# Mutating a minibinder against a Streptomyces Abi-like protein

Target, an Abi-like protein from Streptomyces: MENWLSPARYAVYLTAADGDRARALALYEWNTALACAVLRDLSHFEIALRNAYARALDTTWTGTGHWLDDPGSPLRAPLIRMRKSRRGPRRRVDINDKTRGAIDGARKRYGRTAPPGKVIAELSLGVWRYLSTSAHEKTLWVPHLHRAFPPGTHRATVDQLIGALHELRNRAAHWEPLLTAPVALRTKDLLTVTGLLSPELAAYIQHTSQVGPTLDRRP

Starting minibinder: SYYFKIDELSDIFYVYLYDDKKDSNKPSAIFYFDPKIDDIKTKEELAEFIKSSEFKEIIKEKQ

Modelled complex:
């Protein structure tokens, strides 16, 4: 382990193993298996969320050109938050800056005439995750994205669930130690939000997931 | 010159900024103010802020 891990990362596993080097290796291997199981389940959710949001926008879009490209699109148009500093003037923050940058980056790689589906497939969960935040209640949720969910679904509930899953996905994708992460709780969150998108997909995830079995095998 | 329209949804204030010389159906920018996070708590306070020199400086900022 000390040959390929940083000293700090190795210490996390050794400390969790109470100095037992064999158990530290077992915990490291277990963490890798857990991260893979989590990422597998989250991959289904990411695809479903992306496609559901894209369909909702396709169905309800009335602007000129495609909703990815129209400067007036709620994904692109400047949406400015005024952040108060302690004693200085308010600072302008464009909420859509990263989303616009991700779309423009994909267009630079594939060309201005690439099919929208190719651009959409390039966008990570980090893009789709922020489209249902409170800032987008009026611009995206009410006119478009609520259609991805059953009638009566609250935006704030969806945002909280997706935000928690995005945080876990980032930890797993960066191979961070999950030794103290609330993975079991996030599995329930995953099934809840996926069940709102597609009950069939939620059942598929529940049936095929390796997260529970892996959690049960913790060294 | 610019003009703006104020709207409110779910306790969030939205200020739509329009350029007189451009398409009146497409705002140049949308500003939002969340009373839960910002010190602007009411529509009246917002109306005062958008008249302020501070806001006028902010909308002059180049993108």
């Amino acid at each position: 382990m000390e040959n390929w891990l940083s000293p700090a990362r190795y210490a996390v596993y050794l400390t969790a193993a109470d100095g037992d080097r064999a158990r530290a290796l077992a915990l490291y291997e277990w963490n890798t298996a857990l991260a893979c199981a989590v990422l597998r389940d989250l991959s289904h959710f990411e695809i479903a969320l992306r496609n559901a949001y894209a369909r909702a926008l396709d169905t309800t879009w009335t602007g000129t050109g495609h909703w990815l490209d129209d400067p007036g699109s709620p994904l692109r148009a400047p949406l400015i938050r005024m952040r108060k500093s302690r004693r200085g003037p308010r600072r302008r923050v464009d909420i859509n800056d990263k989303t616009r940058g991700a779309i423009d980056g994909a267009r630079k790689r594939y060309g201005r005439t690439a099919p929208p589906g190719k651009v959409i497939a390039e966008l990570s969960l980090g893009v789709w995750r922020y489209l249902s935040t409170s800032a987008h209640e009026k611009t995206l949720w009410v006119p478009h994205l609520h259609r991805a969910f059953p009638p009566g679904t609250h935006r704030a509930t969806v945002d909280q669930l997706i935000g928690a899953l995005h945080e876990l996905r980032n930890r797993a994708a960066h191979w961070e130690p999950l030794l103290t992460a609330p993975v079991a709780l996030r599995t329930k969150d995953l099934l809840t939000v996926t069940g709102l998108l597609s009950p069939e997909l939620a059942a598929y995830i529940q049936h095929t997931s390796q997260v529970g079995p892996t959690l049960d095998r913790r060294p | 010159s610019y003009y703006f329209k104020i709207d409110e949804l779910s306790d969030i204030f939205y200020v739509y900024l329009y350029d007189d010389k451009k398409d009146s159906n497409k705002p140049s920018a949308i500003f939002y103010f969340d009373p839960k996070i910002d010190d602007i708590k009411t529509k009246e306070e917002l109306a005062e802020f958008i008249k302020s020199s501070e806001f006028k400086e902010i909308i002059k900022e180049k993108q």

All structures and effects below come from a predictive model rather than measurement, and real binding may differ.

1. The Y14D mutant ranks lower than the starting design. Tyr14, on the binder's second strand, hydrogen-bonds to the backbone of target Ala135 and packs against Lys138. With aspartate there, the model cannot place the binder reliably. A short, charged side chain probably cannot replace the ring's reach and packing surface.

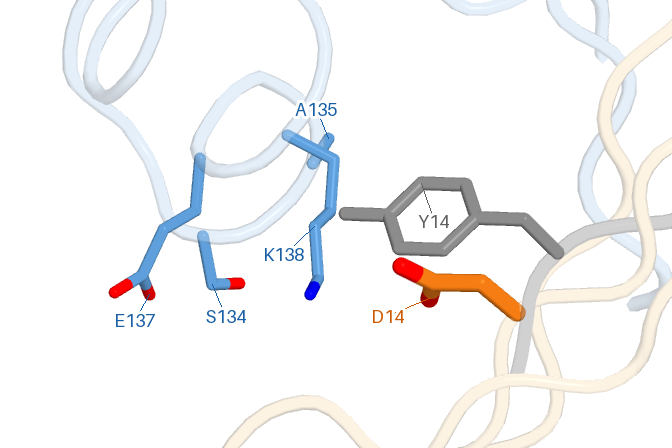
Y14D near target Ser134, Ala135, Glu137 and Lys138, with the old side chain gray, the new one orange and target residues blue. The close-ups each come from a single predicted structure, whose polar contacts are dashed; the discussion ignores those that don't recur across predictions.

2. I30K also lowers predicted affinity. Ile30, on the binder's third strand, pairs through its backbone with target Pro78 and Ile80 while its side chain rests on Leu79. The mutant has no dependable docking arrangement, suggesting that a flexible, charged lysine suits this nonpolar spot poorly.

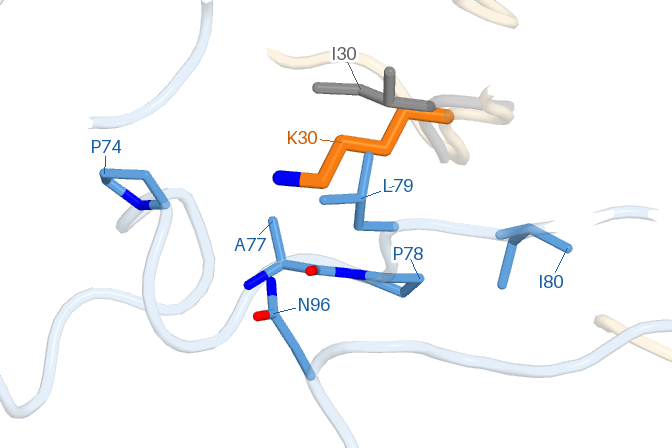
I30K laid onto the earlier design's pose, near target Pro78, Leu79 and Ile80.

3. Y14H/D39N is inferior by the score, and its placement is uncertain. Histidine shortens the binder's reach toward target Ala135, while asparagine removes the charge that lets binder loop residue Asp39 form salt bridges with target Lys84 and Arg90. Either could be responsible.

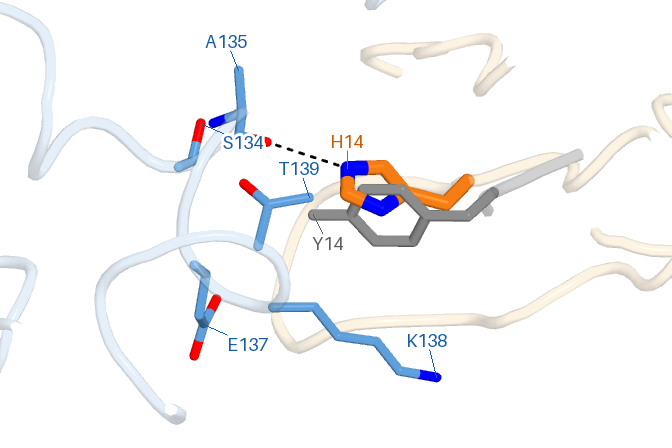
Y14H near target Ser134, Ala135 and Lys138.

4. I37T/I50V ranks about level with the starting design and is not kept. In a binder loop, Thr37 hydrogen-bonds to target Arg81, where isoleucine packed. Position 50, in the first helix, makes no lasting target contact with either residue. Binder Glu54 gains packing on Arg90 while Asp7 loses packing on Lys138, so the exchanges may balance.

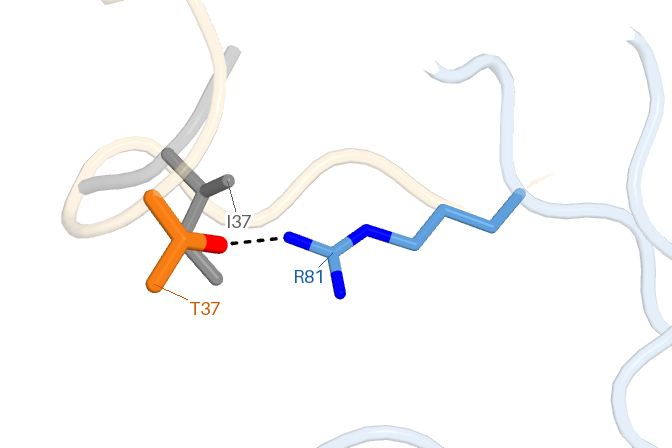
I37T beside target Arg81.

5. With Y14Q, predicted affinity is lower, and no reliable complex emerges. Glutamine can form hydrogen bonds but lacks the flat ring that lay against target Lys138. Polarity alone seems insufficient at binder position 14.

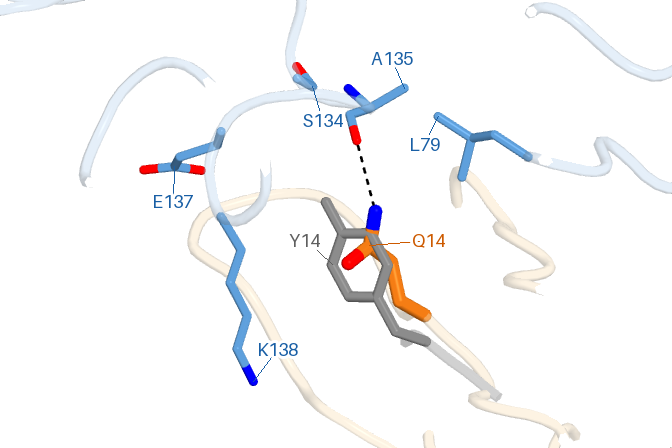
Y14Q near target Ala135, Glu137 and Lys138.

6. K26R ranks higher and becomes the current lead. Lys26, in a binder loop, only grazed target Thr64 and Asp70, whereas arginine forms a salt bridge with Asp70. The charge is unchanged, so the gain probably comes from arginine's longer reach and broad guanidinium group, which pairs well with a carboxylate.

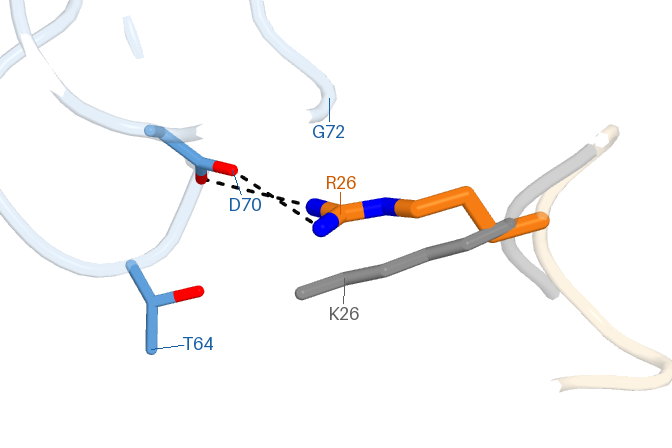
K26R near target Thr64, Asp70 and Gly72.

7. Against the current lead, I30T/E54R is inferior by the score. Binder Thr30 preserves the strand pairing and the contact with target Leu79. In the second helix, Glu54 had a salt bridge to target Arg90 and a hydrogen bond to its backbone, but Arg54 hardly reaches it. Charge repulsion is plausible, though the less hydrophobic threonine may contribute.

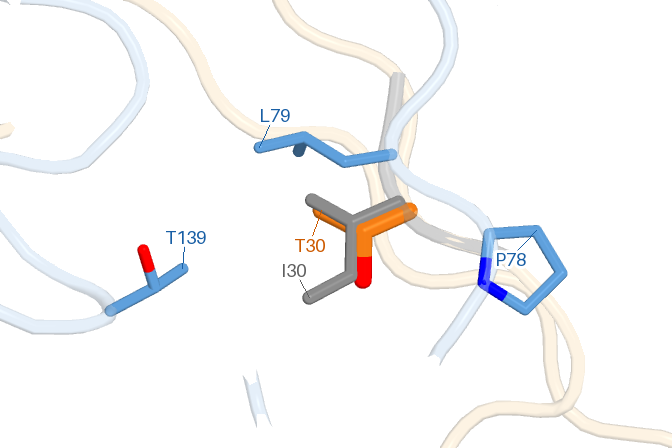
I30T near target Pro78, Leu79 and Thr139.

8. F31Y/I59L leaves predicted affinity essentially unchanged and is set aside. On the third strand, Tyr31 packs against target Ile80 and Met82 as phenylalanine did, with no new bond from its hydroxyl. In the second helix, Leu59 gives up only a glancing contact with target Arg92.

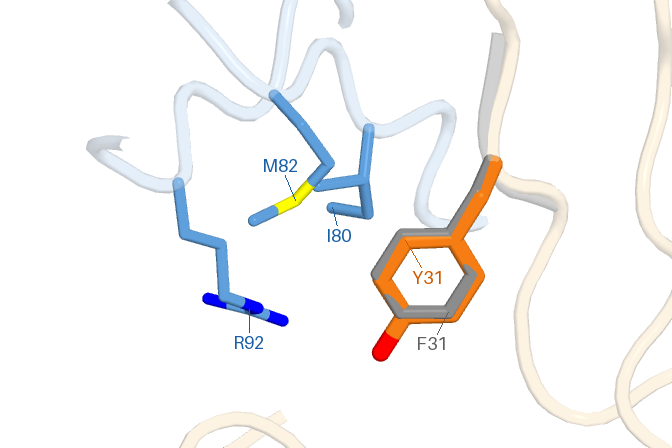
F31Y near target Ile80, Met82 and Arg92.

9. The D38T/I58M mutant ranks lower. Binder loop residue 38 loses its salt bridge to target Arg81, while Met58 in the second helix adds Arg90 to isoleucine's contacts with Met82 and Arg92. New backbone bonds form with target Met82 and Lys84, and Glu61 pairs with Arg92. However, binder Ser10, Ile12 and Tyr16 lose contacts with target Glu137, Ser134 and Lys138, respectively. The losses apparently outweigh the gains.

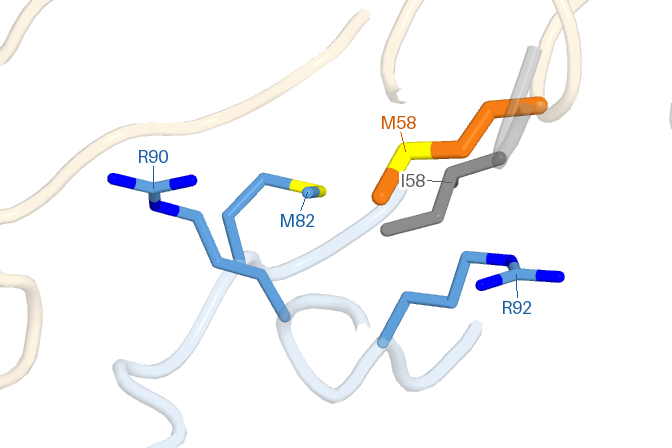
I58M near target Met82, Arg90 and Arg92.

10. P27A makes no appreciable difference to the ranking, so the current lead stays. Neither residue at this binder loop position holds a contact with the target, and the loop apparently does not need proline's rigidity.

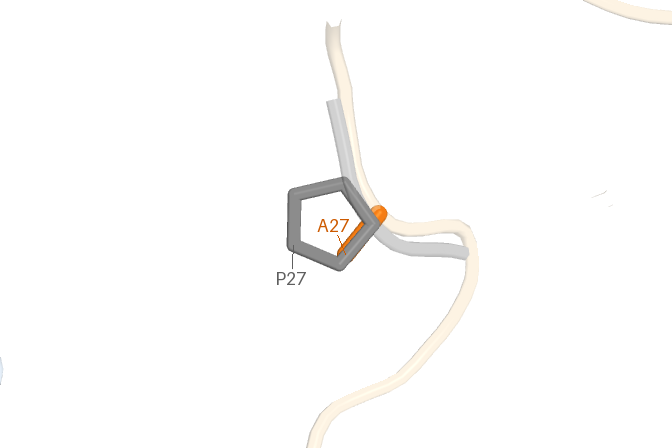
P27A, with no target residue near enough to draw.

11. Predicted affinity is lower for I30N/F49W. Binder Asn30 still hydrogen-bonds to target Pro78 and Ile80 and touches Leu79, but is much more polar than isoleucine. In the first helix, Trp49 keeps phenylalanine's contact with target Met82 but loses Arg90. Binder Ile58 also leaves Met82, although Glu61 gains a salt bridge to Arg92. Poorer nonpolar packing from either mutation could explain the result.

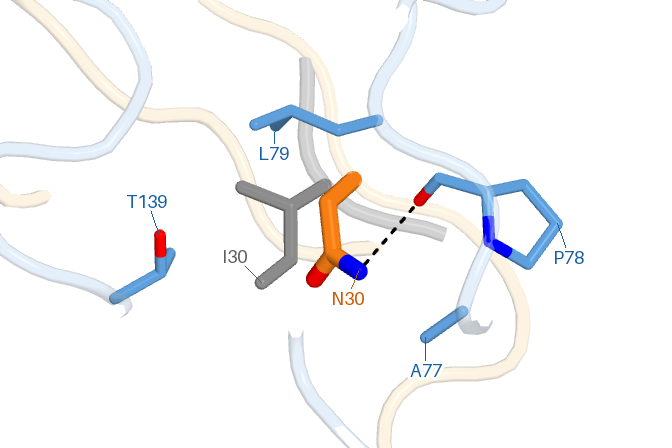
I30N near target Pro78, Leu79 and Thr139.

12. I30H/F49W ranks far lower, with no trustworthy model of the complex. It differs from the previous mutant only at binder position 30, so histidine appears less tolerable than asparagine alongside Trp49. Its ring may fit badly beside target Leu79 and disturb the strand pairing.

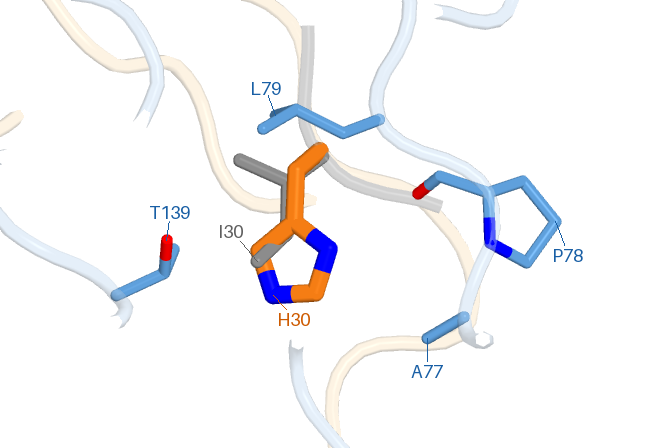
I30H near target Pro78, Leu79 and Thr139.

13. I12V/I40Y is greatly inferior by the score. In the current lead, Ile12 on the second strand packs against target Ser134, and loop residue Ile40 against Arg90. One side chain shrinks and the other grows, but the mutant's placement is too uncertain for contacts to explain the drop.

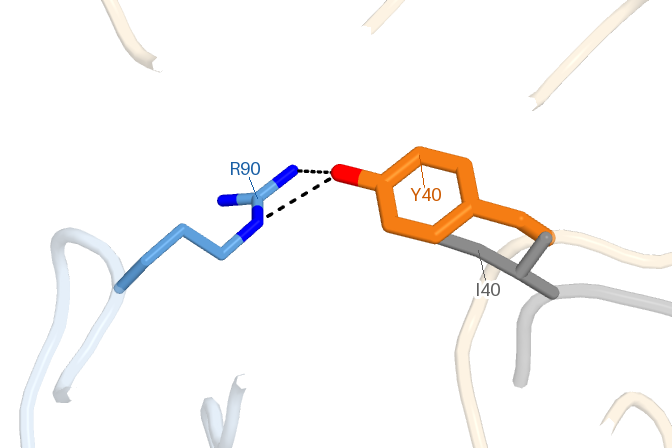
I40Y beside target Arg90.

14. D34E/K62F has much higher predicted affinity and becomes the current lead, retaining Arg26. Binder loop residue Asp34 only brushed target Ser134, whereas the longer glutamate forms a salt bridge with Arg83. In the second helix, Lys62 had no stable contact, but Phe62 covers the nonpolar target residues Pro78 and Ile80. Binder Tyr32 extends the backbone pairing to Met82, Asp38 bonds to the Lys84 backbone, and Ile37 shifts from Arg81 to Arg83, while the salt bridge between Glu54 and Arg90 disappears. Both mutations look chemically apt, but their contributions cannot be separated.

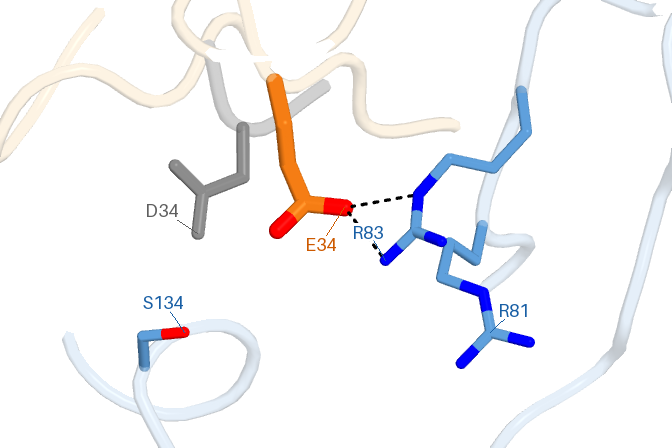
D34E near target Arg81, Arg83 and Ser134.

15. D7N ranks lower than the current lead. Asp7, on the binder's first strand, forms a salt bridge with target Lys138, whereas asparagine merely packs there. The side chains are nearly the same shape, which points to the negative charge as the useful feature.

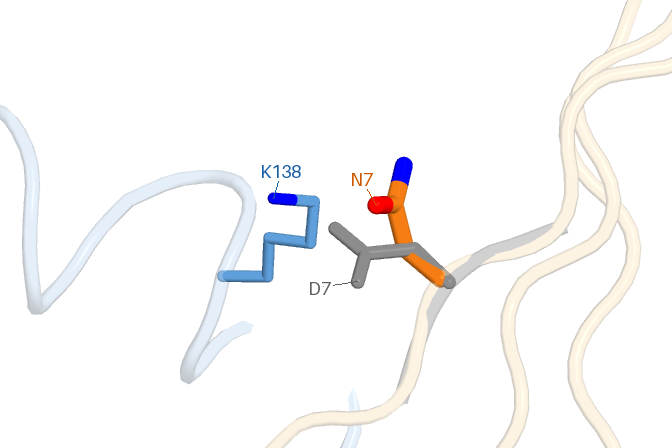
D7N beside target Lys138.

16. For Y14F/I40V, predicted affinity is lower. Binder Tyr14 hydrogen-bonds to the backbone of target Ser134 and Ala135 and packs on Lys138. Phenylalanine, lacking the hydroxyl, only rests against Ala135. The shorter Val40 also largely loses touch with target Arg90, so either mutation may account for the decline.

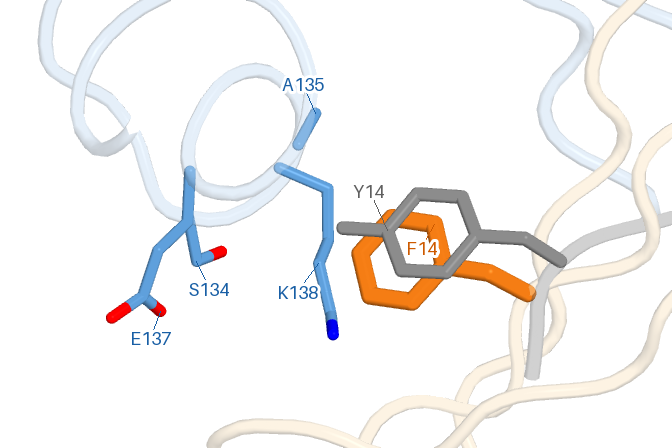
Y14F near target Ser134, Ala135 and Lys138.

17. I12K/P27A is superior by the score and becomes the current lead. Binder Lys12 hydrogen-bonds to target Ser134, where isoleucine only packed, and Ala27 remains out of contact. Binder Ala29 gains packing on Pro78, while Tyr14 loses its hydrogen bonds to the target backbone and Tyr16 leaves Lys138. Since P27A alone was neutral in an earlier lead, I12K is the likelier cause, perhaps because its amine suits the polar serine.

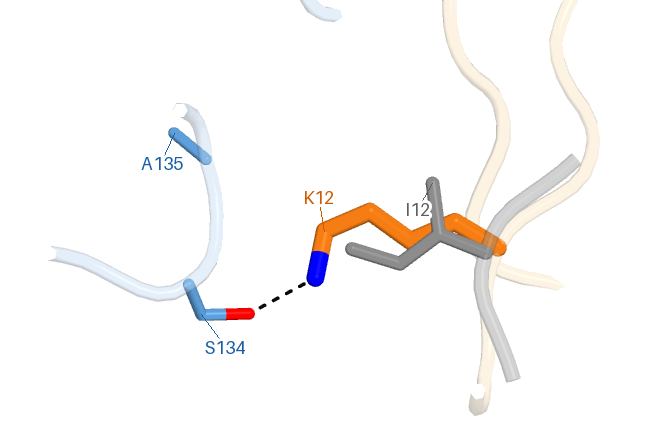
I12K near target Ser134 and Ala135.

The best design carries I12K/K26R/P27A/D34E/K62F. It ranks far higher than the start, and its interface is predicted with confidence.

Final minibinder: SYYFKIDELSDKFYVYLYDDKKDSNRASAIFYFEPKIDDIKTKEELAEFIKSSEFKEIIKEFQ

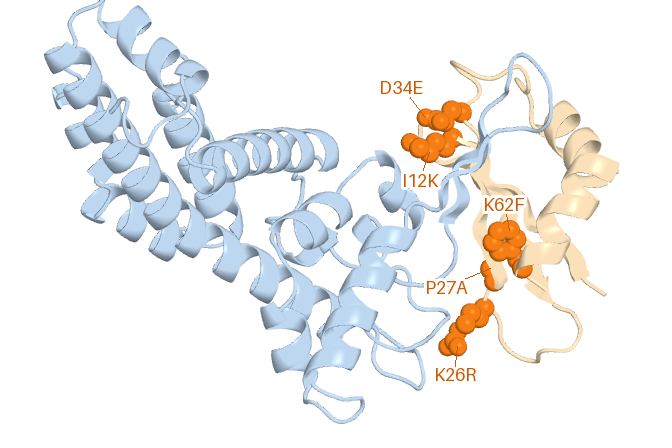
The final complex, with the target pale blue, the binder pale orange and side chains that differ from the start as orange spheres.

For this target, the predictions favor a binder strand that pairs with the backbone of target Pro78, Ile80 and Met82, surrounded by nonpolar side chains. Binder Ile30, Phe31, Tyr32 and Phe33 supply this core, with Phe55 and Phe62 adding aromatic cover. Isoleucine is preferred at position 30, where every mutant with a polar or charged replacement ranks lower, though most carry another mutation.

Around the core, the predictions favor complementary charges: binder Asp7 for target Lys138, Arg26 for Asp70, Glu34 for Arg83, Asp38 and Asp39 for Arg90, and Glu61 for Arg92. At the target helix, binder Lys12 and Ser10 offer hydrogen bonds to Ser134 and Glu137. Tyrosine remains the preferred residue at binder position 14, where it packs against Lys138 even after its hydrogen bonds are lost.

The predictions argue against neutralizing binder Asp7 or replacing Tyr14 with a nonaromatic polar residue. Less certainly, because the mutations come in pairs, they disfavor removing acidic residues that face the target's arginines, changing Ile40, or enlarging Phe49 to tryptophan. The conservative changes tried at binder positions 31, 50 and 59 offer no evident gain.